Target, signal recognition particle 19 kDa protein from Caldisphaera: MPKEDKYIIWPCYIDSAISKNNGRKISKGKAVLKPSIEEIINAAKKLGFNAVVEEKKYPRLWIDQTKRIVIPKVSKKRDLLIKISEEIIKARQKSK

Starting design, a 64-residue minibinder: PSPEEELWELKDDIQDEMILAYEDMVEVIKKKKGGLTKEEEKKLAKAFNKLEDAFLKAVEEIMQ

This is the structural model for those sequences.
Amino acid sequence: MPKEDKYIIWPCYIDSAISKNNGRKISKGKAVLKPSIEEIINAAKKLGFNAVVEEKKYPRLWIDQTKRIVIPKVSKKRDLLIKISEEIIKARQKSK
Amino acid sequence: PSPEEELWELKDDIQDEMILAYEDMVEVIKKKKGGLTKEEEKKLAKAFNKLEDAFLKAVEEIMQ
């Protein structure tokens, strides 16, 4: 089943520049500034998940949020969002 | 799981389904009109955002 066994993850869900009212789903302190779709894909791969990119517009941010990630339901969504954010933070620190 | 976590998961599931339904409706409208202008997309997005806000707030109040 396409979407019944998968999560949809928008970059705004973990973006520290986005308010919770506009779509952030984790605390600002656990989020990462302006995560790219590529960073999310790479983080998912590092966590062992196959991620698929879809081109869709997030209604509240329809101009700027035009890609999303579909990933398997392997754990609670909030925990997965936090892990993805942490992996991006780690990756950015290593590229310095 | 905590009551706060259960509410978060419920609202997230509802929001995902609402956005999927919205996308399907937008695609139907695009097919019938041969596309949408940016102003038309903005109008639909704004209308959806109001609907989403109202419904999810009602869910939160009921689940308290």

The site was rich in lysine and arginine. Binder helix 1 ran from target Lys25, Lys77 and Arg78 toward Arg68, while helix 2 faced target Lys57, Arg60 and Trp62. Both helices met a target loop at Pro59. All structures and binding effects described here were computed, not measured in a laboratory.

Round 1 entry, p.Glu23Lys: relative to the starting design, predicted binding deteriorated sharply. Binder Glu23, on helix 1, had rested against target Lys56 and formed a salt bridge with target Arg68. The variant could not be placed reliably, but a positive charge there probably turned attraction into repulsion.

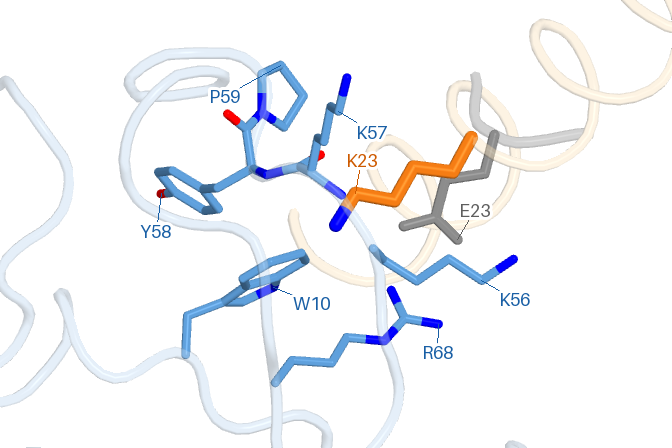
p.Glu23Lys overlaid on the earlier pose, with the old side chain gray, the new one orange, and target residues, including Lys56 and Arg68, blue. These views use one predicted model apiece and draw its polar contacts as dashes; the text follows the consensus of the predictions, so the two can differ.

In round 2, the complex with the p.Asp53Asn variant was predicted to hold less tightly than the best design so far. Binder Asp53, on helix 2, had paired with target Arg60. The new contacts were uncertain, but asparagine is about the same size and neutral, which suggested that the charge mattered.

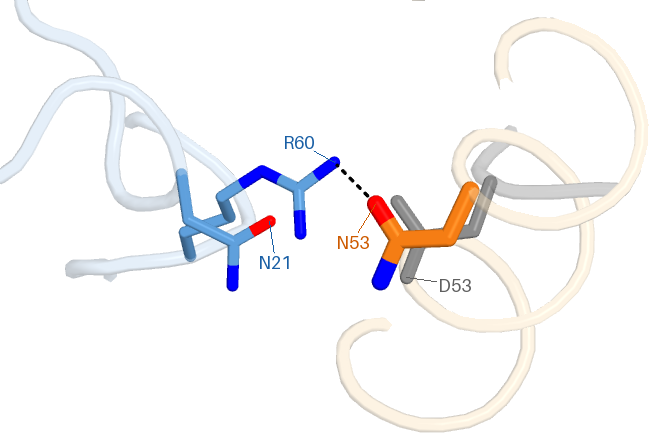
p.Asp53Asn with target Asn21 and Arg60.

Round 3, p.Glu23Arg: probable large impairment, as modeled. No dependable pose emerged. Like lysine, arginine replaced the acidic partner of target Arg68 with a positive group, again pointing to a charge mismatch.

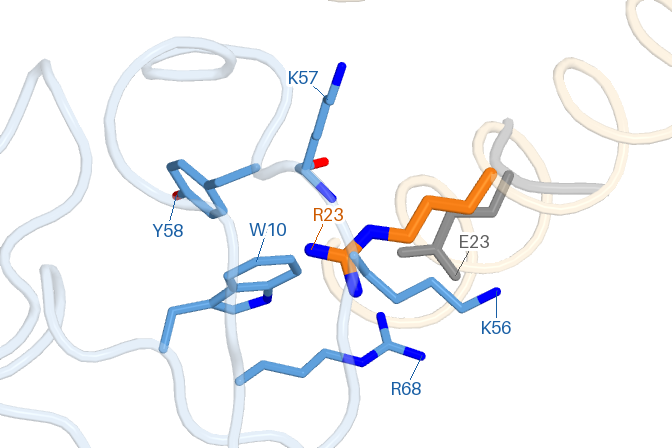
p.Glu23Arg overlaid on the earlier pose, near target Lys56 and Arg68.

Versus the best design so far, p.Gln15Tyr in round 4 was predicted to bind worse. Binder Gln15, on helix 1, had hydrogen-bonded to target Lys25. The variant's placement was unresolved; a rigid ring may have been unable to reproduce the flexible amide's bond.

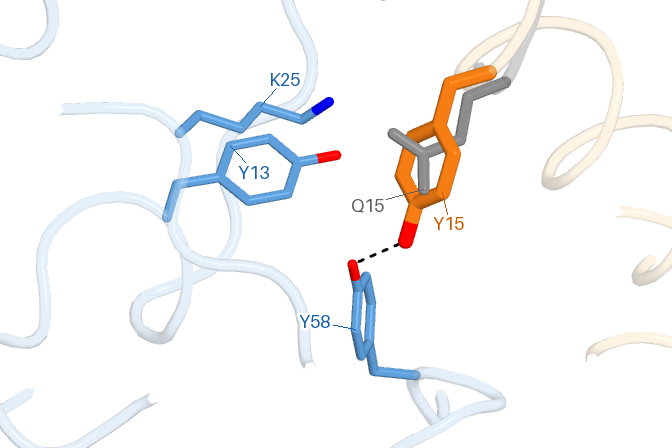
p.Gln15Tyr with target Tyr13, Lys25 and Tyr58.

Modeling in round 5 suggested that p.Ala45Trp greatly loosened binding. Binder Ala45, on helix 2, had nestled against target Pro59 and Trp62. The variant found no convincing arrangement, plausibly because an indole could not fit where a methyl group had sat.

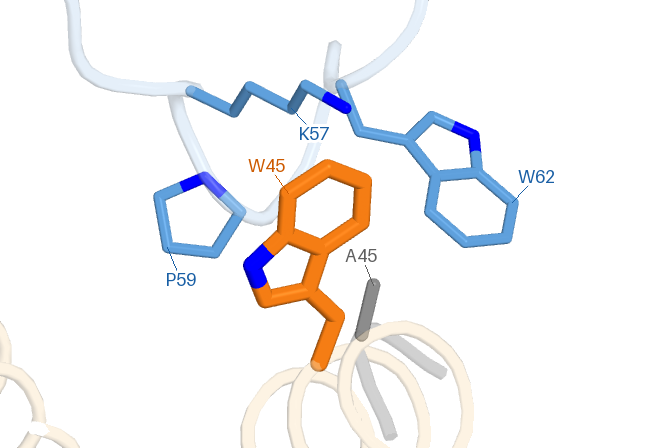
p.Ala45Trp with target Lys57, Pro59 and Trp62.

Round 6 entry, p.Phe48Trp: computed binding deteriorated. Binder Phe48, on helix 2, had lain against target Pro59. Tryptophan's contacts could not be assigned, though its larger ring may have crowded the target loop.

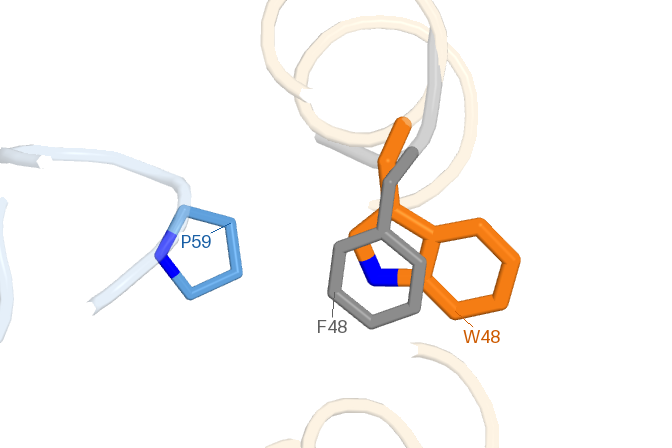
p.Phe48Trp beside target Pro59.

In round 7, the p.Phe48Leu complex was predicted to hold about as tightly as the best design so far. Leucine kept the contact with target Pro59, although binder Ala45 lost touch with target Trp62. A moderately sized hydrophobic group seemed sufficient, aromatic or not. The substitution was not retained.

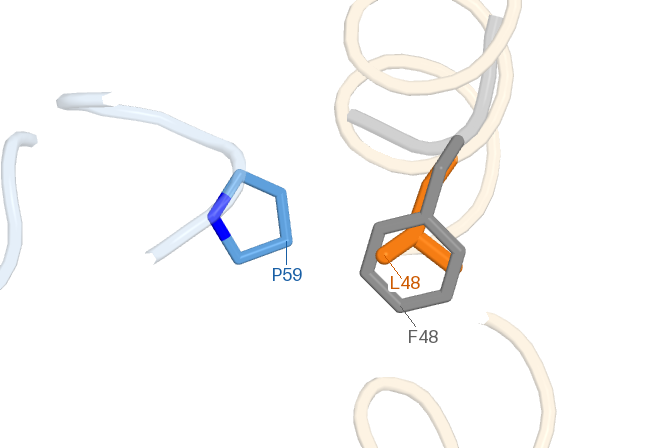
p.Phe48Leu beside target Pro59.

Round 8, p.Tyr22Ile: probable impairment of modeled binding. Binder Tyr22 had met target Pro59 from helix 1. The variant had no trustworthy pose, but shorter, branched isoleucine lacks the flat aromatic face that often suits a proline ring.

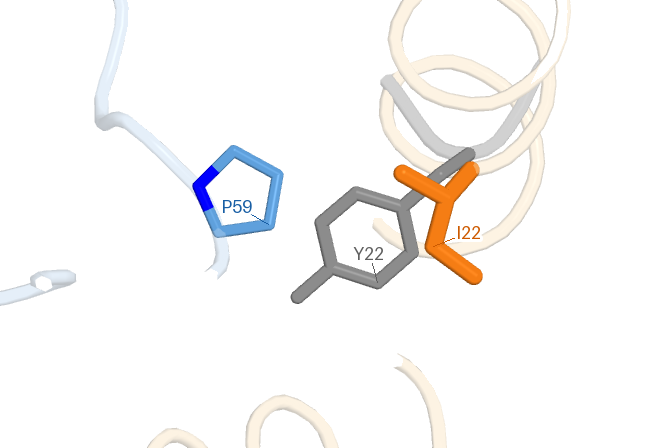
p.Tyr22Ile beside target Pro59.

Versus the best design so far, p.Tyr22Trp in round 9 was predicted to bind far better. Tryptophan leaned on target Pro59 just as tyrosine had. This fitted a preference for an aromatic ring, but the contacts did not explain the gain. The substitution was carried forward.

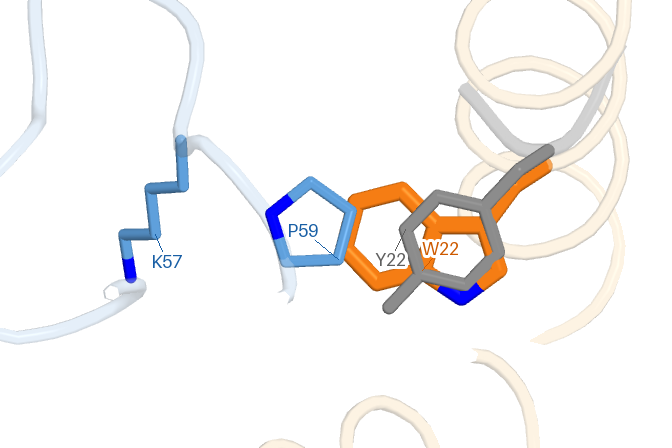
p.Tyr22Trp with target Lys57 and Pro59.

Modeling in round 10 suggested that p.Asp53Met loosened binding greatly against the new best design. Methionine could not replace the salt bridge to target Arg60, and the binder's position became uncertain. As with asparagine, the missing negative charge was the likely cause.

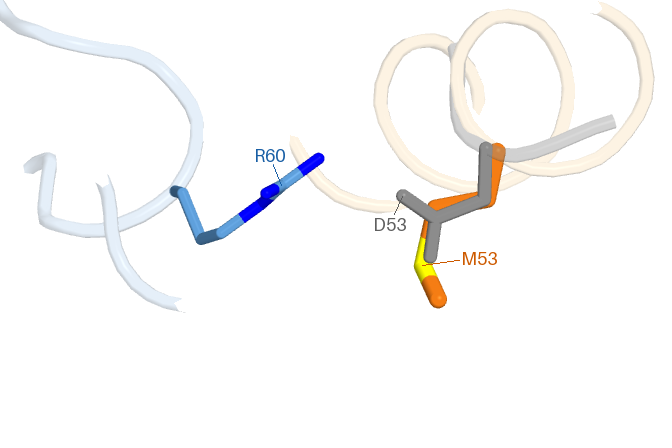
p.Asp53Met beside target Arg60.

Round 11 entry, p.Lys30Ala: predicted binding improved. Neither residue at this helix 1 position made lasting contact with the target, so any effect was presumably indirect. Alanine favors helices, and removing a positive charge may have eased the approach to a basic surface. The substitution was kept alongside binder Trp22.

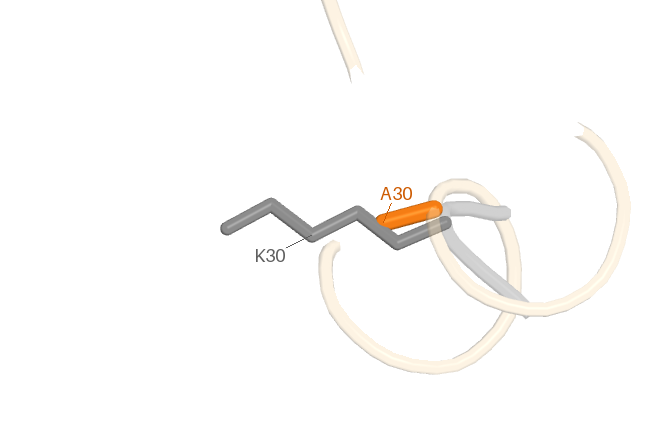
p.Lys30Ala, with no target residue near enough to draw.

In round 12, the p.Trp22Tyr complex was predicted to hold more tightly than the best design so far. The restored tyrosine still lay against target Pro59, and it was carried forward with binder Ala30. The exchange had now been favored in both directions, which the contacts did not explain. Either Ala30 altered the preference or the predictions varied, so neither ring could be called generally superior.

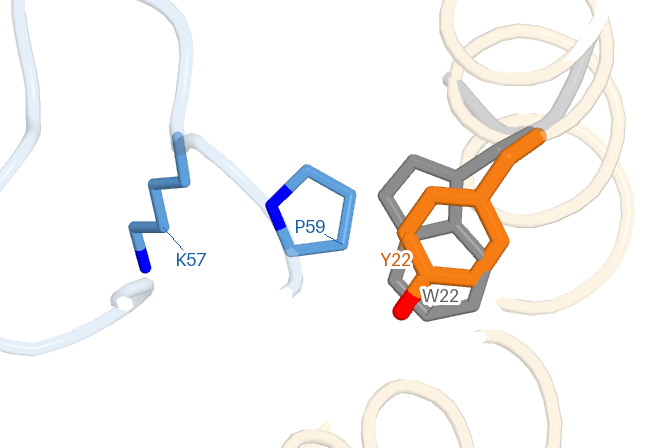
p.Trp22Tyr with target Lys57 and Pro59.

Round 13, p.Glu41Ala: probable impairment, by computation. Binder Glu41, on helix 2, had formed a salt bridge with target Lys57 and touched target Trp62. Alanine sustained neither contact, and binder Leu20 also parted from target Lys3. Lost charge and lost reach could both have contributed.

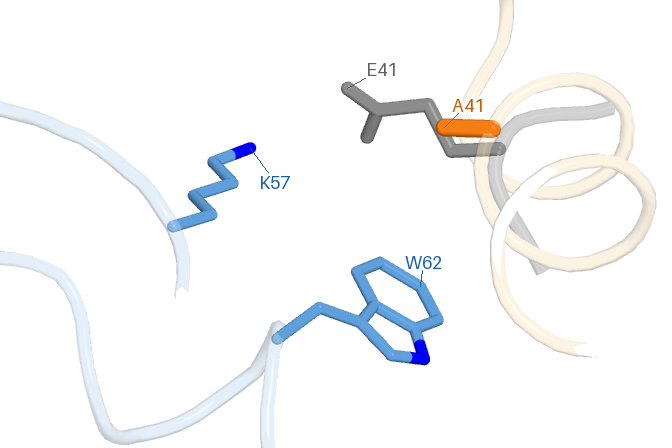
p.Glu41Ala with target Lys57 and Trp62.

Versus the best design so far, p.Glu4Leu in round 14 was predicted to bind far worse. Binder Glu4, near the start of helix 1, had paired with target Arg78, which leucine only grazed. Binder Leu20 again lost target Lys3. The salt bridge may have helped to seat the whole helix.

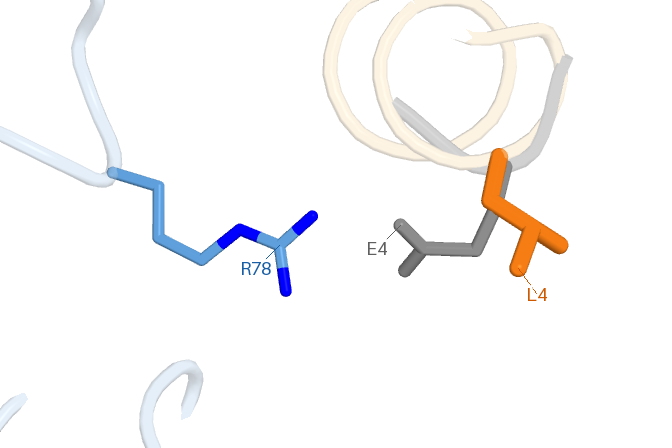
p.Glu4Leu beside target Arg78.

The modeled complex in round 15 suggested that p.Lys42Glu left binding about unchanged. On helix 2, both lysine and glutamate rested against target Trp62. The contact probably used the hydrocarbon stem common to both, which would explain the tolerance of a reversed charge. Binder Lys42 stayed.

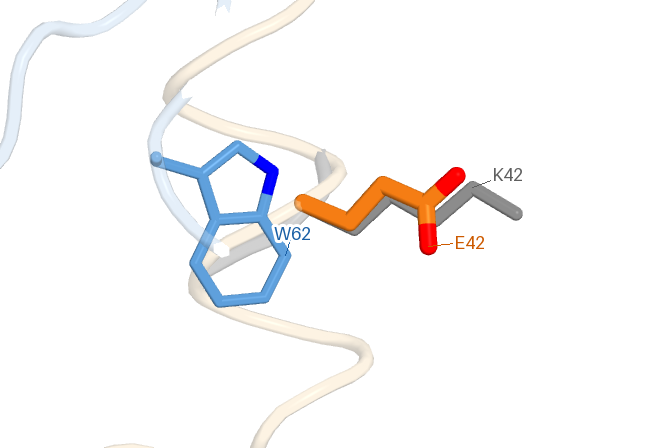
p.Lys42Glu beside target Trp62.

Round 16 entry, p.Phe48Ser: predicted binding deteriorated. Serine scarcely reached target Pro59, and a new hydrogen bond from binder Asn49 to the backbone of target Arg60 apparently did not compensate. Taken with leucine and tryptophan, this suggested a need for hydrophobic bulk within a size limit.

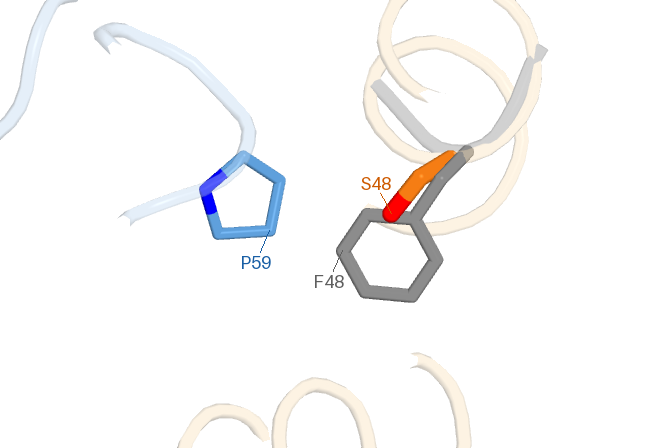
p.Phe48Ser beside target Pro59.

In round 17, the p.Trp8Asn complex was predicted to hold far less tightly than the best design so far. Binder Trp8, on helix 1, had lodged among target Lys25, Lys77, Arg78 and Leu81 and hydrogen-bonded to the Lys25 backbone. Asparagine merely brushed Arg78. The neighbors rearranged too: binder Glu4 lost target Arg78, binder Asp12 left target Lys77 to pair with Arg78 and lean on Lys25, and binder Asp16 gained a hydrogen bond to target Tyr13. The indole had probably served as an anchor that kept the surrounding charges aligned.

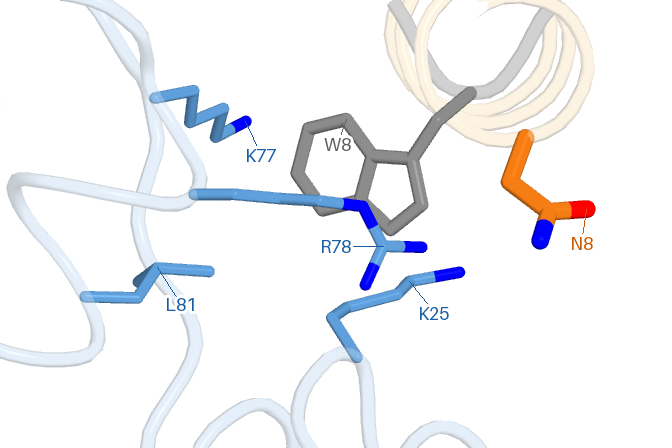
p.Trp8Asn with target Lys25, Lys77, Arg78 and Leu81.

The best design overall came from round 12: PSPEEELWELKDDIQDEMILAYEDMVEVIAKKKGGLTKEEEKKLAKAFNKLEDAFLKAVEEIMQ

Because binder position 22 had returned to tyrosine, this design differed from the start only by p.Lys30Ala. Its interface was modeled with confidence, and it was predicted to bind far better than the start, although no direct contact at position 30 accounted for that.

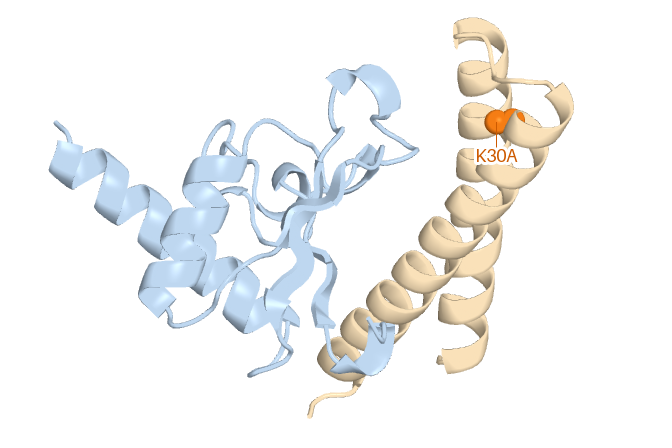
The final complex, with the target pale blue, the binder pale orange and the p.Lys30Ala side chain as orange spheres.

Overall, the predictions favored acidic binder residues opposite the target's basic ones: Glu4 for target Arg78, Glu23 for Arg68, Glu41 for Lys57 and Asp53 for Arg60. Binder Glu5, Asp12, Asp16 and Glu52 formed further salt bridges but were never varied. On helix 1, the predictions also favored a large aromatic anchor at Trp8, a hydrogen-bonding amide at Gln15 and, away from the interface, alanine over lysine at position 30. Around target Pro59 and Trp62, they favored an aromatic ring at binder position 22, phenylalanine or leucine at 48 and a small residue at 45, while position 42 accepted either charge. They weighed against neutralizing or reversing the tested acids, shrinking the anchor, putting bulky rings at 15 or 45, and making position 48 either oversized or small and polar.